# Designing a nanobody against EsaC: a worked example

The target is EsaC, a protein from *Staphylococcus aureus* associated with the type VII secretion system. The sequence used here may be one domain of it. The binder is a nanobody, a single antibody domain that contacts its target mainly through three loops, CDR1 to CDR3. Residues are numbered sequentially along each chain.

Target sequence: MEVRSGYLRKAEQYNRLEFNLSIALDDVESTAKDVQTAKSSANKDSVSVKGKAPNTLYIEKRNLMKQKLEMLGEDIDKNKESLQKAKGIAGEKASEYFNKAMN

Starting binder sequence: QVKLQQSGGGLVQPGGSLRLSCAASESIFGYSIMGWYRQAPGNQRELVATIFSSGSTIYADSVKGRFTISRDNAKNTVYLQMNNLEPGDTAVYYCNLLRFPRGEPFYDYWGQGTQVTVSS

This is the structural model for those sequences.
Amino acid sequence: MEVRSGYLRKAEQYNRLEFNLSIALDDVESTAKDVQTAKSSANKDSVSVKGKAPNTLYIEKRNLMKQKLEMLGEDIDKNKESLQKAKGIAGEKASEYFNKAMN
Amino acid sequence: QVKLQQSGGGLVQPGGSLRLSCAASESIFGYSIMGWYRQAPGNQRELVATIFSSGSTIYADSVKGRFTISRDNAKNTVYLQMNNLEPGDTAVYYCNLLRFPRGEPFYDYWGQGTQVTVSS
């Protein structure tokens, strides 16, 4: 009885963690979309000037911003992978402790 | 005190389908684990399916691929969709709710039971 109650409490705790991690994943996915939008906007800001070369300083700043956005996108992907793994582990632990409570 | 009201069930031929419902008198949103159990005459009550607040599910091996548990938090209701029913599924089915109030012991609630009979 006391051991069953302890297992159920652990199952609930890991279920709460899994749920909160799913919320964090939604936030990360929203951020990934914002970064993709910013990358698209940076491409639209490319100067297309008939008969004139674009300003060199403008091109350098644009390229730097694109590089920073690409690096940010890569960092977001790494965070997403870590959260997905953690969510998976939390779900497995919740099931494991629930099954222990049922036996 | 939460009350669980079950509905659905009845007599069906093998291969048929039924949908069980279990409505809670209070919100089931948040920290709760709900499930379906069944008991055939002469047997102990056994787990059929469980759904966590996260939406994650557990199924008994004997019902995997045939039964689906789901929840509708707006209606405070959990469902069990039973497809490809077999005579071995004949039992009284019970809805269960485990509540985990913050900083308090959990609470264990059961529905009244509903008979499911699968017979030619």

The site on EsaC is almost entirely helical. It mixes nonpolar residues (L8, A11, F19, A94, F98, M102) with polar ones (N15, S95) and charged ones (R4, R16, E18). In the starting design, binder residues Y31 and I33 of CDR1, F52 to I58 of CDR2, and L98 to F106 of CDR3 supply most of the contacts.

Structures and outcomes alike are computed, not measured: a variant's expected change in binding reflects how favorably a structure prediction model judges its interface. Each variant is compared with the running best, which at first is the starting design.

## 1. S56D/F100R

This variant joins a CDR2 replacement, S56D, to a CDR3 replacement, F100R. It is expected to be a weaker binder, so the starting design remains the running best. In that design, S56 hydrogen-bonds to target E18, while F100 lies against target L8 and E12. The model cannot place the variant with confidence, so its new contacts are unknown. One plausible problem is that D56 brings a negative charge toward E18, which is also negative.

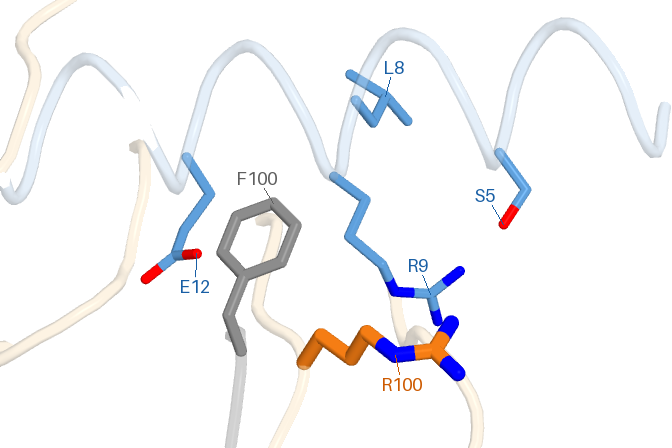
Binder replacement F100R laid onto the earlier design's pose, with the old side chain in gray, the new one in orange, and target residues S5, L8, R9 and E12 in blue. These views use one predicted model apiece and draw its polar contacts as dashes; only those that persist from model to model count as bonds in the text.

## 2. Y31D/R102E

Here Y31D alters CDR1 and R102E alters CDR3. The model expects a weaker binder, and the running best is unchanged. Y31 rests its ring on target R16, and R102 sits near that same residue with a like charge. Both replacements offer R16 an opposite charge, yet the variant has no reliable predicted placement. Perhaps the small D31 cannot replace the surface of the lost aromatic ring.

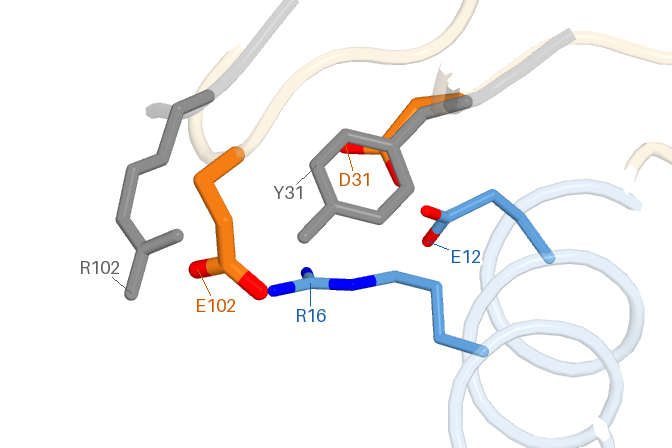
Binder replacements Y31D and R102E laid onto the earlier design's pose, near target residues E12 and R16.

## 3. F52W/F100V

F52W enlarges an aromatic side chain in CDR2, and F100V shrinks one in CDR3. Against the running best, this too is expected to be a weaker binder, and it is not carried forward. F52 nestles among target N15, A94, S95 and F98; F100 covers L8 and E12. The variant's own contacts cannot be read with confidence, but tryptophan may be too bulky for the space F52 occupies.

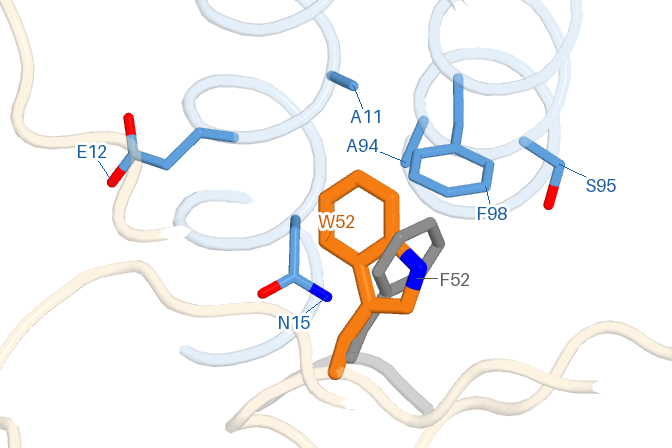
Binder replacement F52W laid onto the earlier design's pose, near target residues A11, E12, N15, A94, S95 and F98.

## 4. I58F/F100Y

The CDR2 replacement I58F comes with F100Y in CDR3. The pair is expected to be a weaker binder, leaving the running best in place. I58 sits against target S95 and F98, and F100 against L8 and E12. Again the predicted placement is uncertain. The hydroxyl that F100Y adds may suit nonpolar L8 poorly, though the pair cannot show which replacement matters.

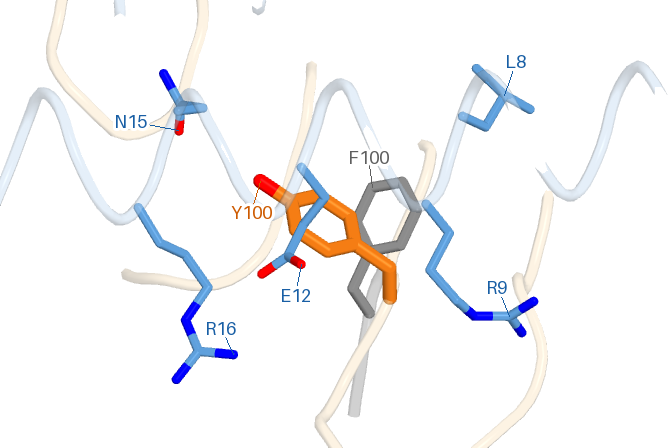
Binder replacement F100Y laid onto the earlier design's pose, near target residues L8, R9, E12, N15 and R16.

## 5. F52L/S54K

Both replacements, F52L and S54K, fall in CDR2. Once more the variant is expected to be a weaker binder, and the running best stands. F52 contacts target N15, A94, S95 and F98. S54 hydrogen-bonds to N15 and E18 and also touches F19. K54 could in principle attract E18, but no trustworthy placement shows it doing so. Its long side chain may simply be too large where a small serine sat.

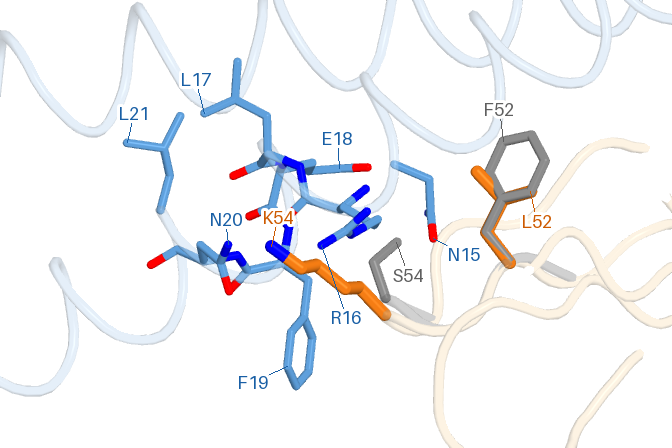
Binder replacements F52L and S54K laid onto the earlier design's pose, near target residues N15, R16, L17, E18, F19, N20 and L21.

## 6. Y31F/D108E

Y31F removes a hydroxyl in CDR1, and D108E lengthens an acidic side chain in CDR3. This variant is expected to be a stronger binder and becomes the running best. F31 keeps the contact with target R16 and adds one with F19. D108 had no steady partner, whereas E108 forms a salt bridge with target R4. That pairing of opposite charges probably helps, but the two replacements are not tested apart.

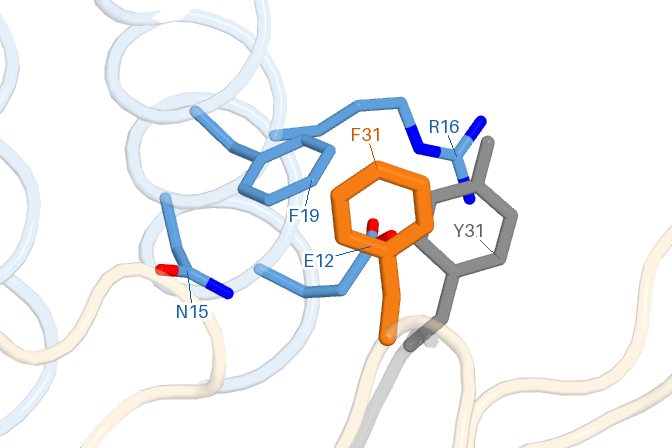
Binder replacement Y31F near target residues E12, N15, R16 and F19.

## 7. I33V/S54A/F106Y

Three replacements arrive together: I33V in CDR1, S54A in CDR2 and F106Y in CDR3. The result is expected to be a much weaker binder, and the running best stays as it was. There, I33 touches target F98, F106 covers S5 and L8, and S54 makes hydrogen bonds to N15 and E18 while also contacting F19. The variant is not confidently placed, so the contacts cannot say which replacement does the damage.

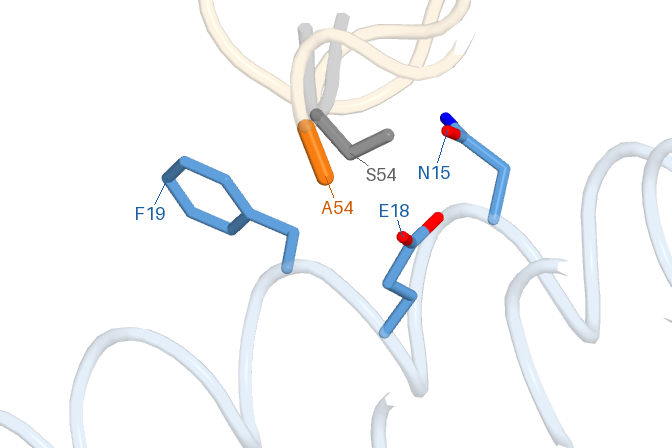
Binder replacement S54A near target residues N15, E18 and F19.

## 8. S54A/S56T

S54A returns, now joined by S56T, also in CDR2. This time the model expects a much stronger binder, which becomes the running best. A54 gives up the serine side chain's hydrogen bonds to target N15 and E18, but its backbone still bonds to N15 and its methyl group meets N15, E18 and F19. T56 preserves the hydrogen bond to E18. Elsewhere, S32 gains a hydrogen bond to E12, while F31 loses R16 and F19. A small nonpolar side chain may suit the surface beside F19.

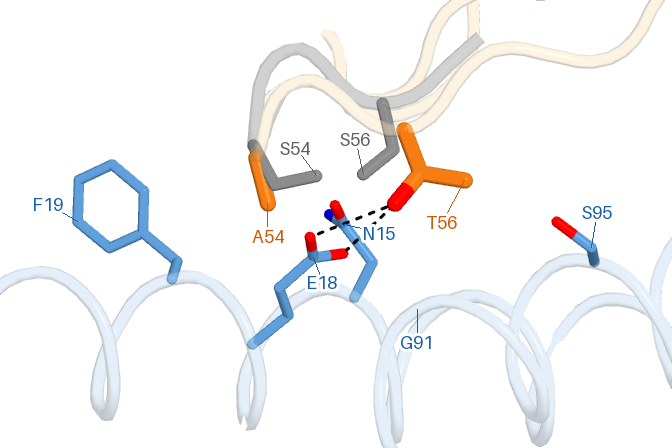
Binder replacements S54A and S56T near target residues N15, E18, F19, G91 and S95.

## 9. M34L/N96G/F106Y

M34L lies in CDR1, while N96G and F106Y lie in CDR3. Compared with the running best, the variant is expected to be a weaker binder and is set aside. Positions 34 and 96 make no steady target contact before or after, and Y106 keeps F106's contacts with S5 and L8. Other losses include the S32 hydrogen bond to E12 and the contact between Y37 and M102, though I33 gains A11 and E12. Tyrosine's added hydroxyl may be a poor match for L8.

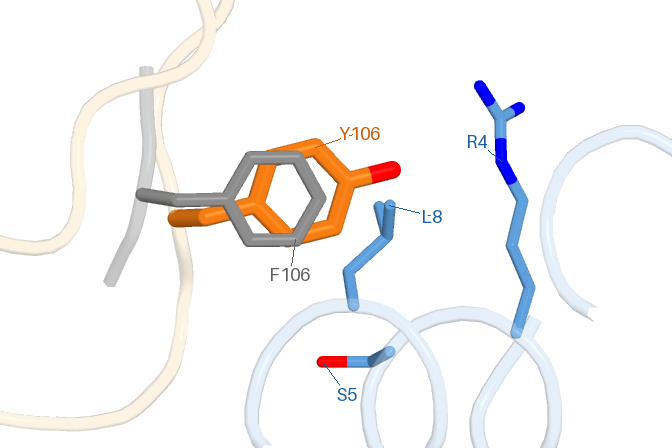
Binder replacement F106Y near target residues R4, S5 and L8.

## 10. F52V/N96G/P105A

F52V trims a CDR2 side chain; N96G and P105A change CDR3. Together they are expected to give a stronger binder, the new running best. The binder shifts on the target. F52 had touched A11, N15, A94 and F98, whereas V52 meets N15, E18, G91 and A94. G96 comes lightly against F98 and M102, and A105 loses a faint touch on R9. F31 regains R16 and F19, though S32 loses its hydrogen bond to E12. The smaller valine may let the binder settle differently, but the credit is shared.

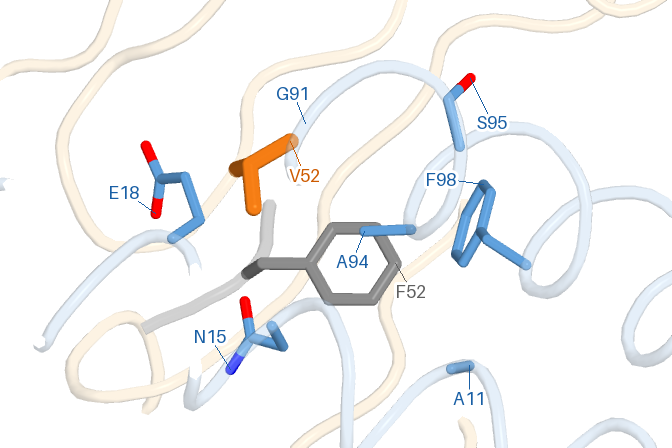
Binder replacement F52V near target residues A11, N15, E18, G91, A94, S95 and F98.

## 11. F31Y/V52F

F31Y and V52F put back the side chains that the starting design had at these two positions. The variant is expected to be a much weaker binder, so the running best holds. Y31 still meets target R16 and F19 and even gains a hydrogen bond to N20. F52 gives up E18 and G91 for S95 and F98. The pose shifts again, and I33 loses A11 and A94. The larger ring at 52 may force that movement.

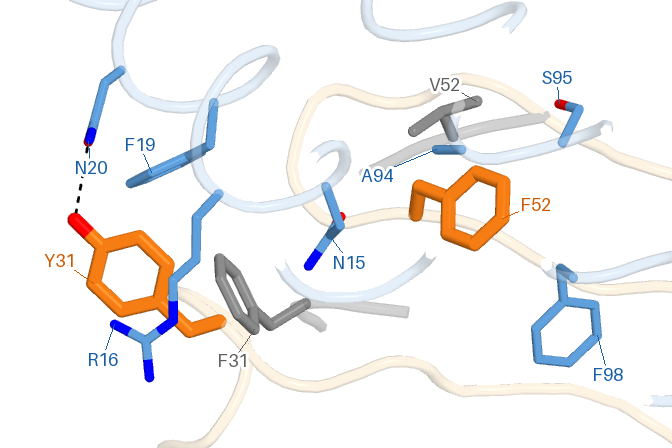
Binder replacements V52F and F31Y near target residues N15, R16, F19, N20, A94, S95 and F98.

## 12. V52R/G55N

In CDR2, V52R introduces a positive charge and G55N adds a side chain. A much weaker binder is expected, and neither replacement is kept. In the running best, V52 touches target N15, E18, G91 and A94, and the backbone of G55 hydrogen-bonds to E18. The variant's contacts cannot be read reliably. R52 might attract E18, but it is long and charged where a compact nonpolar side chain met G91 and A94.

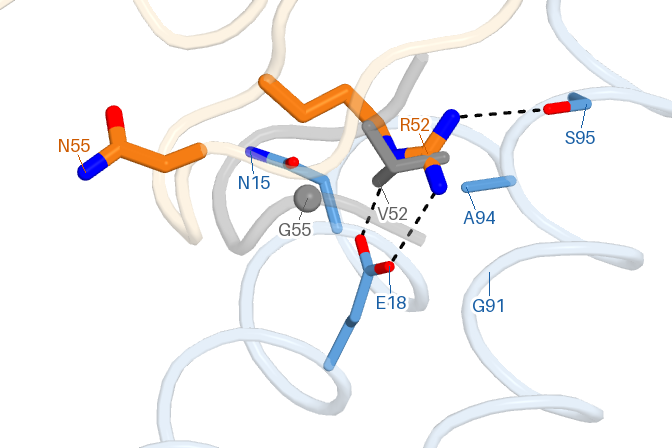
Binder replacements V52R and G55N near target residues N15, E18, G91, A94 and S95.

## 13. M34W/T50Y

M34W and T50Y each install a large aromatic side chain, in CDR1 and CDR2 respectively. This variant is expected to be a much weaker binder than the running best, which is retained. T50 hydrogen-bonds to target S95; Y50 touches S95 and F98 but loses that bond. M34's faint touch on F98 also disappears. Nearby, I33 loses A11, and L47 loses F98 and N99. The added bulk may be pushing these neighbors away.

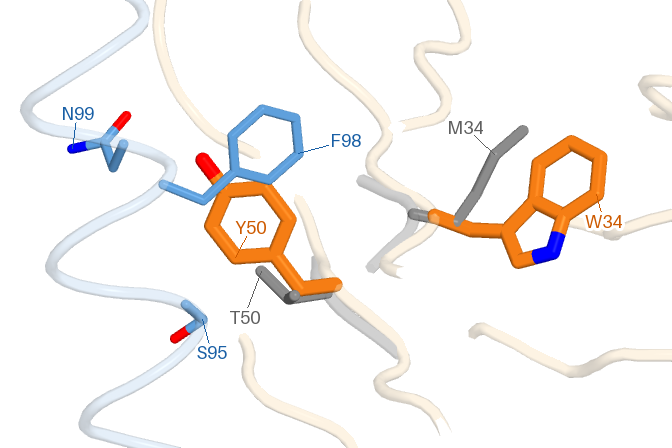
Binder replacements T50Y and M34W near target residues S95, F98 and N99.

## 14. F31Y/G55A

F31Y appears again in CDR1, here with G55A in CDR2. The expected outcome is a much weaker binder, and the running best does not change. F31 lies against target R16 and F19, while G55's backbone hydrogen-bonds to E18. With no dependable placement for the variant, the cause stays open. Even alanine's small methyl group may be unwelcome at 55, where glycine has no side chain.

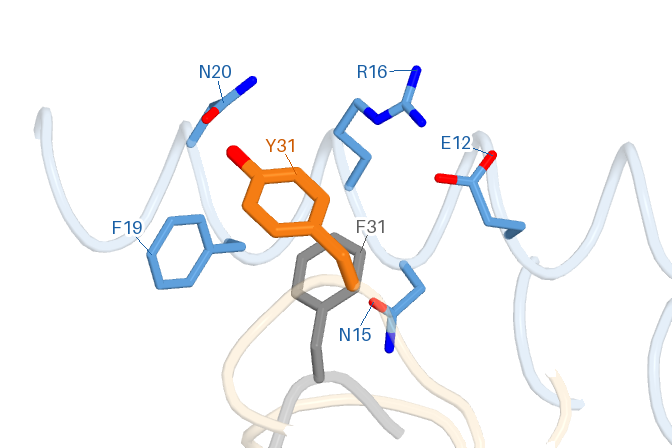
Binder replacement F31Y near target residues E12, N15, R16, F19 and N20.

## 15. G35L/S53N/G96L

G35L in CDR1, S53N in CDR2 and G96L in CDR3 all enlarge their side chains. The variant is expected to be a much weaker binder and is not adopted. L35 gains contact with target F98, and L96 with F98 and M102. N53 keeps its backbone hydrogen bond to N15 but loses the one from its side chain. Meanwhile, I33 loses A11, A94 and F98. The new leucines may crowd I33 out.

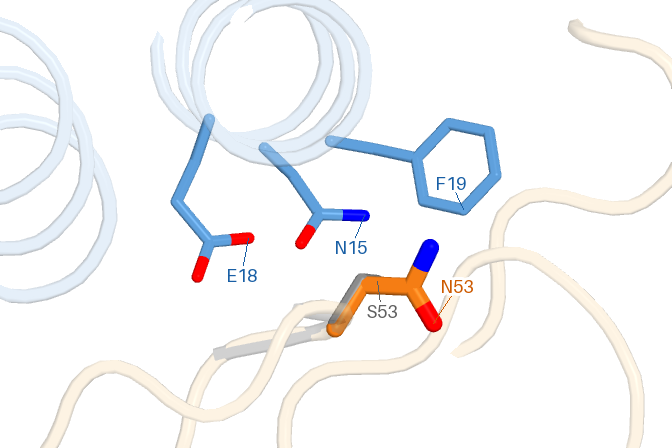
Binder replacement S53N near target residues N15, E18 and F19.

## 16. F31V/A54L

F31V shortens a CDR1 side chain as A54L lengthens one in CDR2. This is expected to be a much weaker binder, and the running best remains. F31 covers target R16 and F19. A54 touches E18 and F19, while its backbone hydrogen-bonds to E18 and K87. The variant's placement is too uncertain to show what replaces these contacts. Valine lacks the aromatic ring that spans R16 and F19, which may be part of the loss.

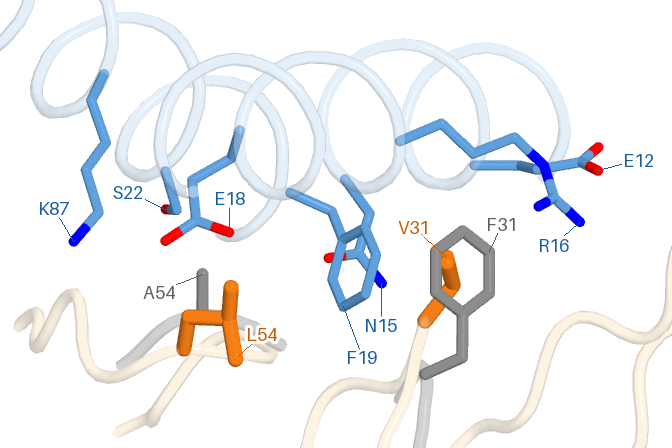
Binder replacements A54L and F31V near target residues E12, N15, R16, E18, F19, S22 and K87.

## The final design

The overall best is the variant from section 10, which also carries the replacements from sections 6 and 8. It differs from the start by Y31F, F52V, S54A, S56T, N96G, P105A and D108E, and is expected to be a much stronger binder than the starting design.

Final binder sequence: QVKLQQSGGGLVQPGGSLRLSCAASESIFGFSIMGWYRQAPGNQRELVATIVSAGTTIYADSVKGRFTISRDNAKNTVYLQMNNLEPGDTAVYYCGLLRFPRGEAFYEYWGQGTQVTVSS

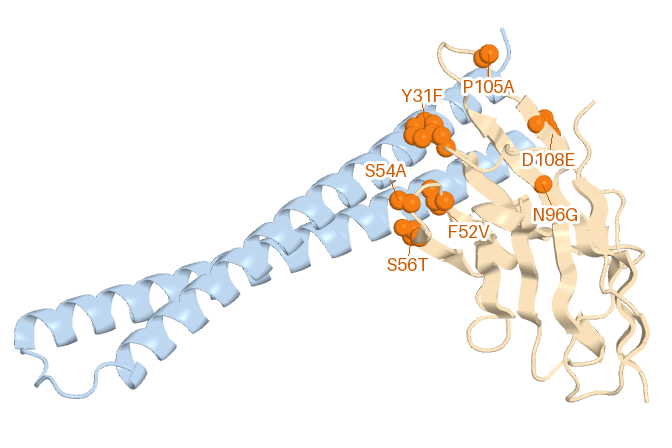
The whole final complex, with the target in pale blue, the binder in pale orange, and the side chains that differ from the start shown as orange spheres.

## What this target wants from a binder

The predictions favor a compact CDR2 against EsaC's helices. Position 52 does best with valine; larger or charged side chains there appear only in weaker variants, though always alongside other replacements. Position 54 favors alanine: lysine and leucine both accompany losses, and alanine itself fails in one combination. Position 56 should keep a hydroxyl for E18, and aspartate is a poor prospect there. Glycine at 55 and serine at 53 look worth keeping, since their backbones bond to E18 and N15.

In CDR1, position 31 favors phenylalanine, which covers R16 and F19. Tyrosine, valine and aspartate all accompany weaker predictions. I33 reaches A11, N15, A94 and F98, and bulky additions nearby tend to cost it those contacts.

In CDR3, glutamate at 108 offers a charge partner for R4. Phenylalanine at 100 and 106 is the safer choice, since every replacement tried there comes in a weaker variant, though never alone. Framework residues Y37, R45 and L47 complete the interface around F98, N99 and M102.

Above all, avoid adding bulk where the fit is already close: a new contact, or even a new hydrogen bond, does not guarantee a better predicted binder if its neighbors lose their own.